The target is a DUF1330 domain-containing protein from Dyadobacter, or possibly one domain of it.

Target sequence: MLLLQMLLPIKDEKGDPFPGHYFADLREELATKFGGITIYSRSPAKGLWKESGSSLVTDEMIIYEILMQEVDLPYWQGQKMRLQELLRQDEILMRYHEVATI

Starting minibinder: GAKTISGDQQLSVPYEDGNASIVINVGFEDDLVVDSEQDLYDAAKEDVERFAASPEDRARAEAALRAAARELWDAN

All structures and effects on binding described here came from computed models of the complex, and none was measured.

The first step changed the binder's glutamate 16 to lysine and arginine 50 to tryptophan. Predicted binding was greatly reduced, and the complex could no longer be modelled with confidence. In the parent, Glu16 formed a salt bridge with target Arg27, while Arg50, in the first helix, lay against target Ile10 and Phe23. Lysine may have repelled Arg27, or the rigid indole may not have fitted where a flexible chain had been. The starting design remained the parent.

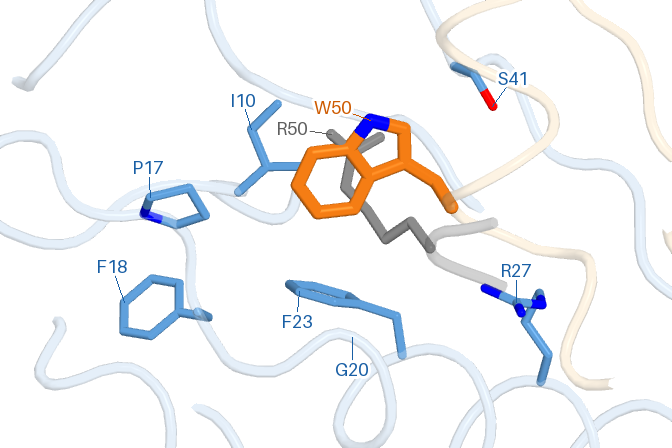
Arginine 50 to tryptophan near target Ile10, Phe23 and Arg27, with the old side chain gray, the new one orange and target residues blue. Here and below, any dashes link polar atoms that lie close in one sampled model; a bond that most other predictions lack is treated as absent in the text.

Next, valine 23 was changed to asparagine and aspartate 57 to tryptophan. The pair was predicted to be highly beneficial. Position 23 lies in the binder's third strand, which pairs with a target strand. Val23 had made backbone hydrogen bonds with target Ile39 and Ser41 and rested on Tyr40; Asn23 bonded to Ile37 and Ile39 instead, so the strand had slid by two residues. In the new pose, binder Ala20 met target Ala31 and Gly35, and binder Asp17 formed a salt bridge with target Arg27. Trp57, in the second helix, lay against that arginine, replacing the salt bridge made by Asp57. This variant became the parent.

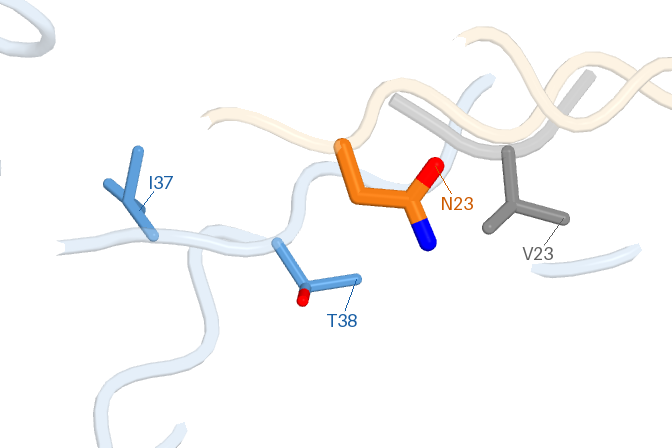
Valine 23 to asparagine beside target Ile37 and Thr38, with the old binder laid onto the new pose.

Serine 21 to proline, together with alanine 43 to tryptophan, was predicted to be deleterious. Ser21, in the pairing strand, had made backbone hydrogen bonds with target Gly35 and Ile37. Proline, which has no amide hydrogen to donate, lost the bond to Gly35, though it touched Gly36. Trp43, in the first helix, kept alanine's backbone bond to target Arg42 and added side-chain contact with it. Either edit could have caused the decline, and neither was kept.

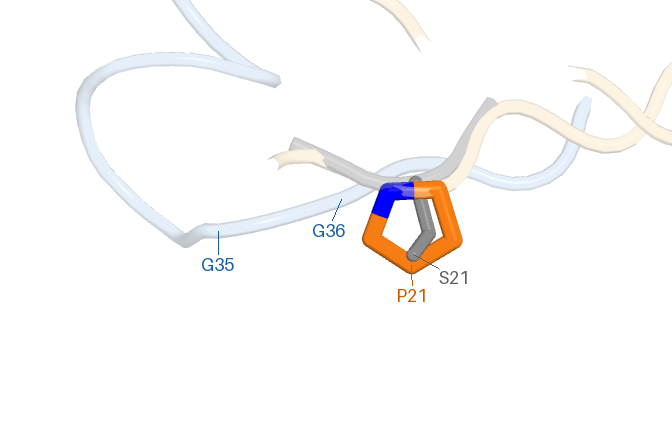
Serine 21 to proline beside target Gly35 and Gly36.

The following step combined alanine 43 to tryptophan with tryptophan 57 to aspartate. Predicted binding was sharply reduced. Trp43 again leaned on target Arg42, and Asp57 recovered its salt bridge with target Arg27, but the binder moved. Its Asp17 and Ala20 lost their new contacts, and its Tyr15 and Glu16 returned to target Arg27, much as in the starting design. The parent was retained.

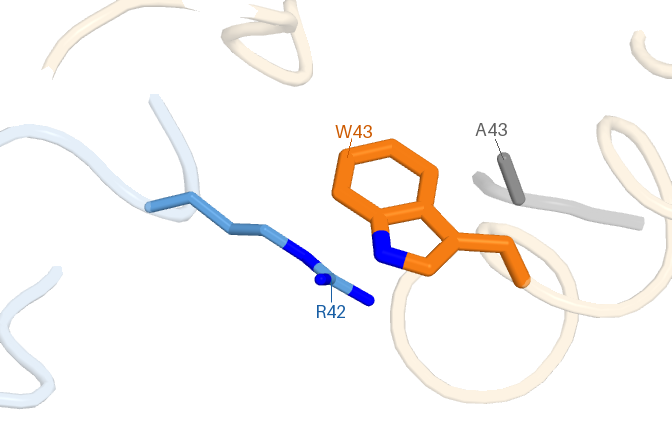
Alanine 43 to tryptophan beside target Arg42.

On its own, tryptophan 57 to aspartate improved predicted binding. A salt bridge replaced the indole's contact with target Arg27, suggesting that this arginine was better served by an opposite charge, and binder Asn23 gained contact with target Thr38. The result also separated earlier edits: Asn23 accounted for the large gain over the start, and Trp43 for the loss in the preceding step. This variant became the parent.

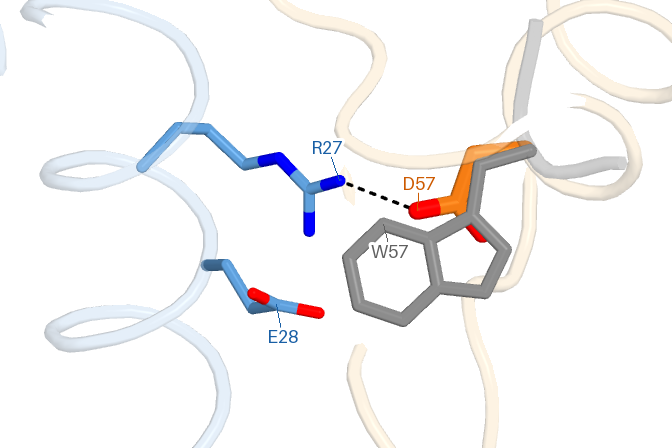
Tryptophan 57 to aspartate near target Arg27 and Glu28.

Predicted binding was essentially unchanged by asparagine 23 to leucine with glutamate 29 to lysine. Leu23 kept the backbone bonds to target Ile37 and Ile39 and the contact with Thr38, so the new strand alignment did not require asparagine's amide. Leaving valine behind may have mattered more. In the loop after the strand, Lys29 turned a like-charge encounter with target Asp59 into a salt bridge, yet the pair brought no net gain and was set aside.

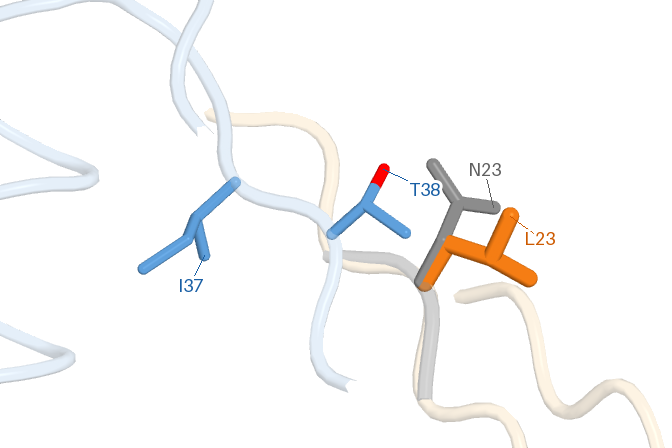
Asparagine 23 to leucine beside target Ile37 and Thr38.

Arginine 50 to methionine was predicted to be strongly deleterious. Arg50 had reached both Ile10 and Phe23 of the target, whereas methionine held only Ile10. The pose shifted, with binder Tyr15 and Glu16 again displacing Asp17 at target Arg27. Arginine's long chain and flat guanidinium group, which can lie against an aromatic ring, probably suited this patch better than a simple hydrophobic chain. Arg50 stayed.

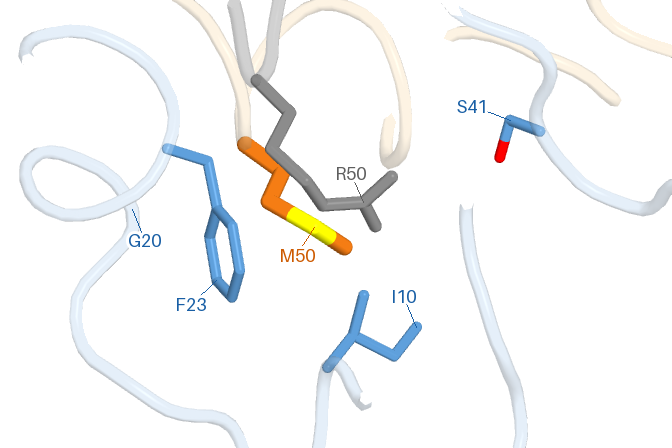
Arginine 50 to methionine near target Ile10 and Phe23.

Changing asparagine 23 to aspartate and valine 26 to isoleucine reduced predicted binding. Asp23 preserved asparagine's contacts, although it placed a charge against the target strand. Ile26 settled on target Ser43, where valine had only grazed Ser41 and Arg42. Neighbouring binder residues also turned toward Ser43, while binder Ala43 lost its backbone bond to target Arg42 and binder Asp47 lost its salt bridge to the same residue. That exchange may explain the decline, and both edits were dropped.

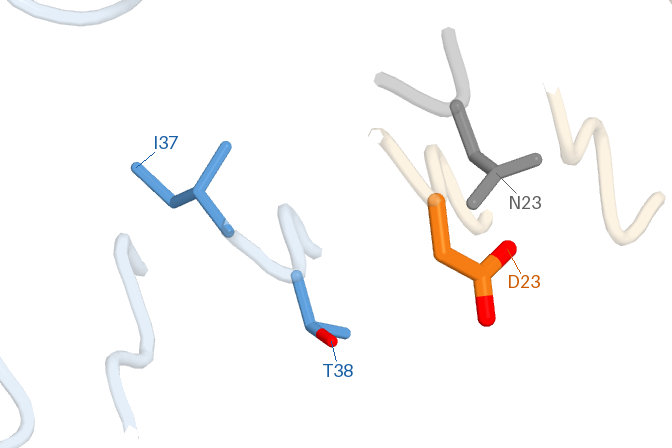
Asparagine 23 to aspartate beside target Ile37 and Thr38.

Glutamate 29 to lysine, now paired with alanine 43 to valine, was predicted to be neutral. This time Lys29 hardly reached target Asp59, so its earlier salt bridge did not appear dependable. Val43 kept the backbone bond to target Arg42, and binder Phe51 lost its side-chain contact with target Arg27. The parent stayed as it was.

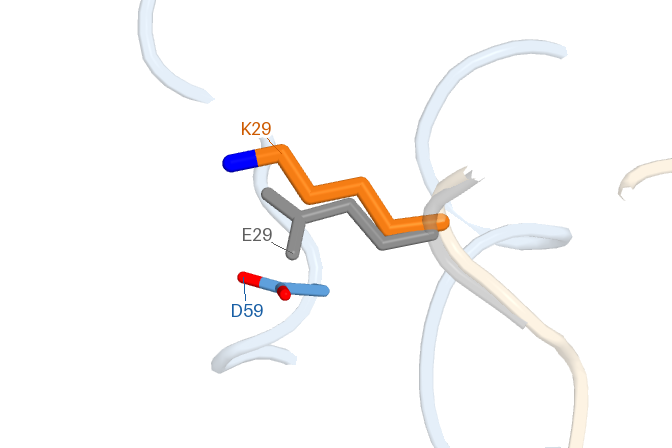
Glutamate 29 to lysine near target Asp59.

With aspartate 17 changed to glutamate and isoleucine 22 to threonine, predicted binding was about the same. Asp17, in the second strand, had bridged to target Arg27 while sitting near Glu28; glutamate made no stable target contact, shedding attraction and repulsion together. Thr22 kept isoleucine's contacts with target Arg27 and Ile37 and added a hydrogen bond to the arginine, which may have offset the lost bridge. Neither edit was carried forward.

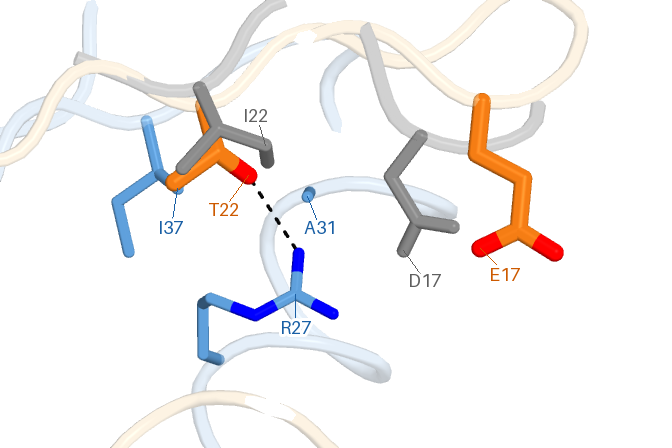
Isoleucine 22 to threonine and aspartate 17 to glutamate, with target Arg27, Ala31 and Ile37.

Isoleucine 22 to valine caused a large reduction in predicted binding. Val22 left target Arg27 and Ile37 for Ile39, and the binder slipped toward its starting arrangement. Since the similarly sized threonine had been tolerated alongside Glu17, size alone was an unlikely explanation. Position 22 may need a hold on target Arg27, through either isoleucine's reach or threonine's hydroxyl. Isoleucine was retained.

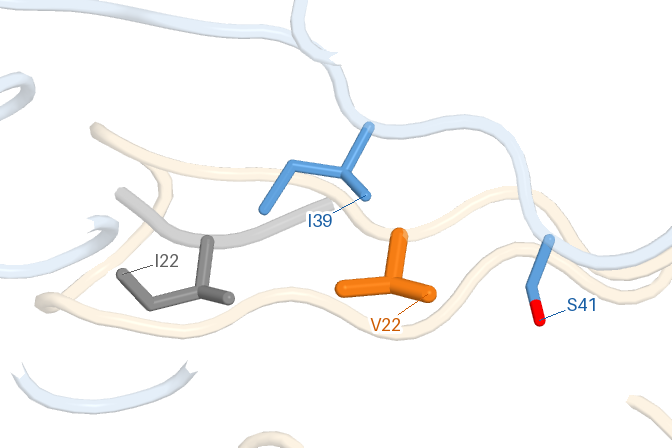
Isoleucine 22 to valine near target Ile39 and Ser41, with the old binder laid onto the new pose.

Tyrosine 15 to asparagine and aspartate 47 to glutamate were together predicted to be highly deleterious. Tyr15, in the second strand, had only brushed target Arg27, whereas Asn15 hydrogen bonded to target Thr32. Glu47, in the first helix, kept aspartate's hydrogen bond to target Ser41 and salt bridge to Arg42, but fitted less closely against Ser41. Binder Asp17 lost its salt bridge, and binder Ser21 its backbone bond to target Gly35. This loosening could not be assigned to either edit, and both were discarded.

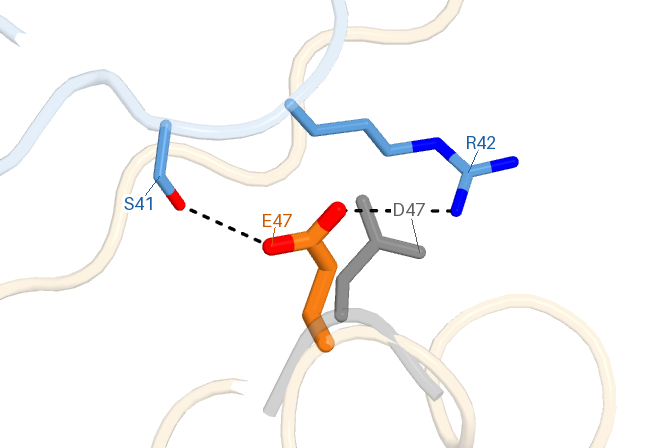
Aspartate 47 to glutamate beside target Ser41 and Arg42, with the old binder laid onto the new pose.

When alanine 44 was changed to tryptophan, predicted binding was severely reduced and no reliable placement of the binder emerged. Ala44, in the first helix, had been at the limit of contact with target Arg42. An indole may have crowded that arginine or disturbed the binder's own fold, but there were no dependable contacts to show which. Alanine remained.

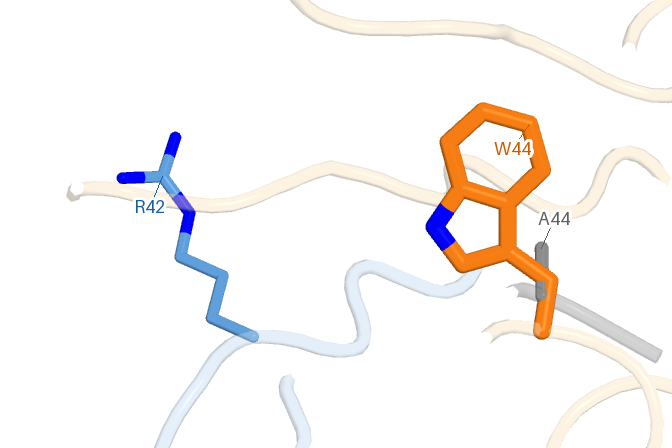
Alanine 44 to tryptophan near target Arg42.

Alanine 43 to threonine was predicted to be neutral. The backbone hydrogen bond to target Arg42 persisted. Taken with the valine and tryptophan variants, this suggested a position that worked through its main chain and accepted small side chains but not a bulky one. The edit was not adopted.

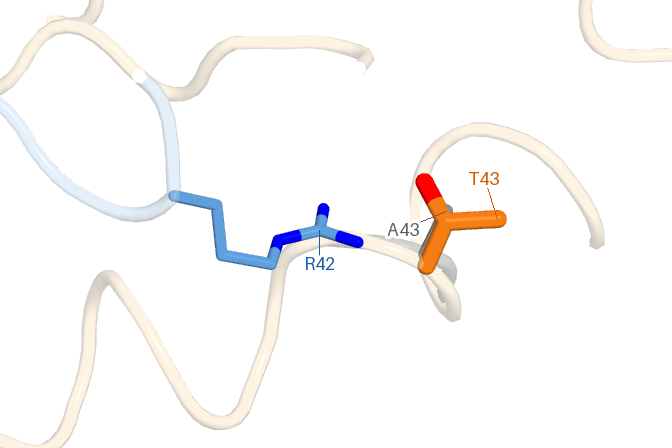
Alanine 43 to threonine beside target Arg42.

Another step changed glycine 27 to isoleucine and phenylalanine 51 to tyrosine, leaving predicted binding much as it was. Ile27, just past the pairing strand, kept the backbone bond to target Ser41, added one to Ser43 and rested on Tyr40. Tyr51, in the first helix, filled phenylalanine's site among target Phe23, Arg27, Ile39, Ile62 and Tyr64, and also hydrogen bonded to Ser41. These gains may have been cancelled at target Arg42, which lost its bonds to binder Ala43 and Asp47, though it acquired a salt bridge with binder Glu29. The parent was kept.

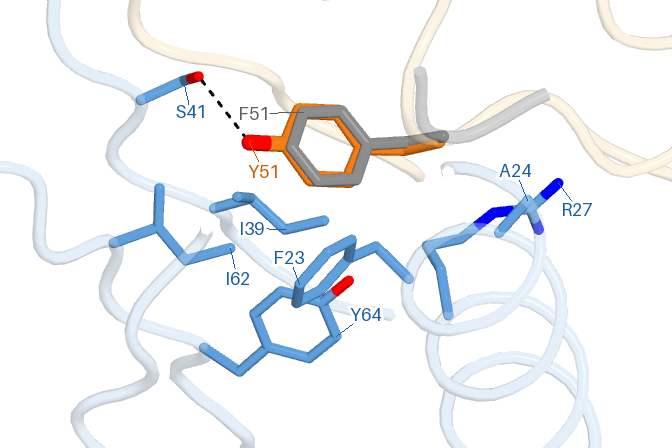
Phenylalanine 51 to tyrosine among target Phe23, Arg27, Ile39, Ser41, Ile62 and Tyr64.

Phenylalanine 51 to leucine was predicted to be very deleterious. Leucine kept the backbone hydrogen bond to target Arg27, but of the ring's hydrophobic partners it reached only Ile39. The pose moved, and binder Arg50 came away from target Ile10 and Phe23. The site evidently called for the breadth of an aromatic ring, as both phenylalanine and tyrosine had provided. Phe51 stayed.

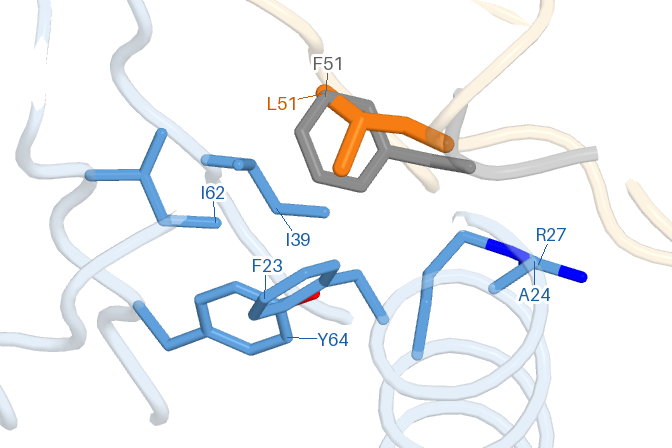
Phenylalanine 51 to leucine among target Phe23, Arg27, Ile39, Ile62 and Tyr64.

Predicted binding was greatly reduced by arginine 50 to proline. Proline gave up target Ile10 and Phe23 and merely skimmed Gly20 and Ala24, while binder Phe51 lost side-chain contact with target Arg27. As with methionine, the failure to cover Phe23 probably mattered, and proline may also have strained the helix. The edit was rejected.

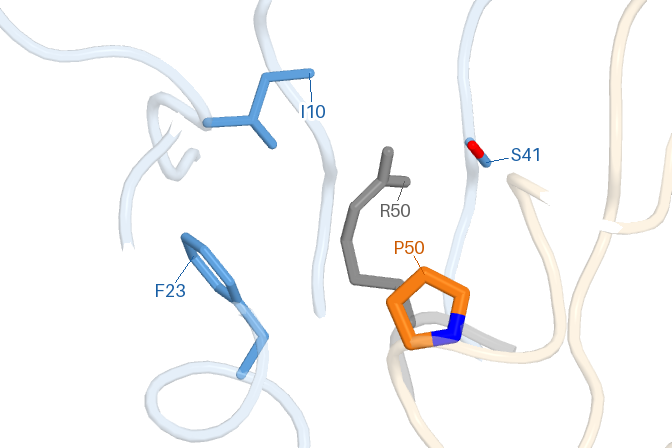
Arginine 50 to proline near target Ile10, Phe23 and Ser41.

Serine 21 to threonine with phenylalanine 28 to tyrosine was predicted to be strongly deleterious, and the binder's position became uncertain. Ser21 had paired through its backbone with target Gly35 and Ile37, while Phe28, in the loop, had only glancing contact with target Arg42 and Ser43. The parent's contacts did not explain so large an effect from such modest edits. Neither was kept.

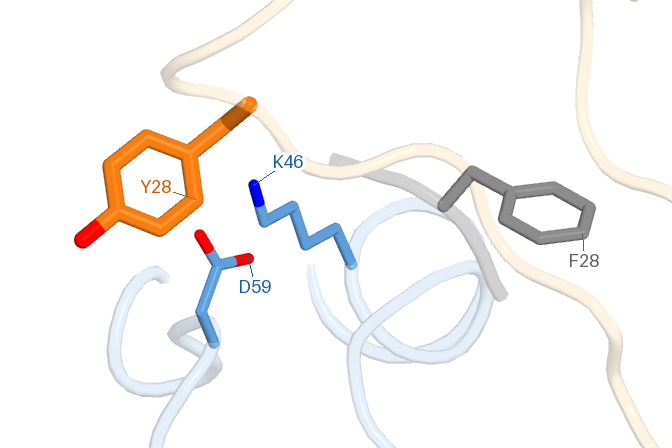
Phenylalanine 28 to tyrosine near target Lys46 and Asp59, with the variant laid onto the earlier design's pose.

Isoleucine 22 to glycine, combined with glycine 27 to tyrosine, markedly reduced predicted binding. Gly22 lost target Arg27 and scarcely met Ile37, and binder Asn23 lost contact with target Thr38. Tyr27 preserved the backbone bond to target Ser41 and reached Pro44. The valine result made the missing side chain at position 22 a plausible cause, although Tyr27 was not tested alone. The parent was unchanged.

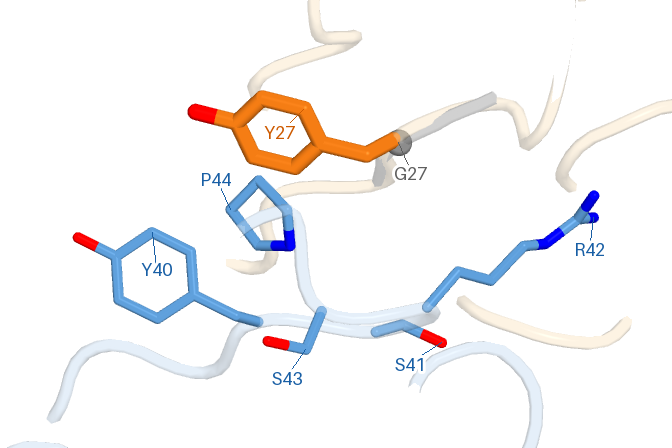
Glycine 27 to tyrosine beside target Tyr40, Ser41, Arg42, Ser43 and Pro44.

The best design overall differed from the start only by valine 23 to asparagine. Its predicted binding was greatly improved, and its interface was modelled with confidence.

Final minibinder: GAKTISGDQQLSVPYEDGNASININVGFEDDLVVDSEQDLYDAAKEDVERFAASPEDRARAEAALRAAARELWDAN

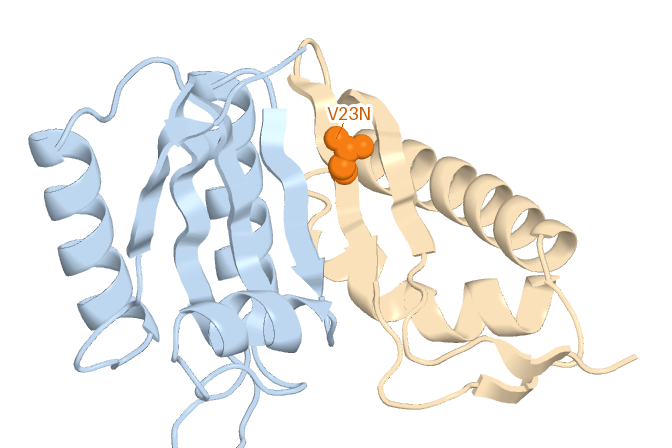
The final complex, with the target pale blue, the binder pale orange and the side chain that differs from the start shown as orange spheres.

Against this target, the predictions favored a strand in which binder positions 21, 23, 25 and 27 made backbone bonds along target Gly35, Ile37, Ile39 and Ser41. Asparagine at 23 supported that alignment, as did leucine in a paired edit, and isoleucine at 22 appeared to secure it against target Arg27 and Ile37. They also favored an aromatic ring at 51 among target Phe23, Ile39, Ile62 and Tyr64, with arginine at 50 covering target Ile10 and Phe23. The best design met the target's arginines with aspartates, at 17 and 57 for Arg27 and at 47 for Arg42, and kept small side chains at 43 and 44.

The predictions disfavored valine at 22 or 23, tryptophan at 43, 44 or 57, leucine at 51, and methionine or proline at 50. Proline at 21 was also suspect, because it removed a bond between the strands. Added contacts at the margins brought no predicted gain in the variants tried, while several of the largest predicted losses came with a slide back toward the starting pose.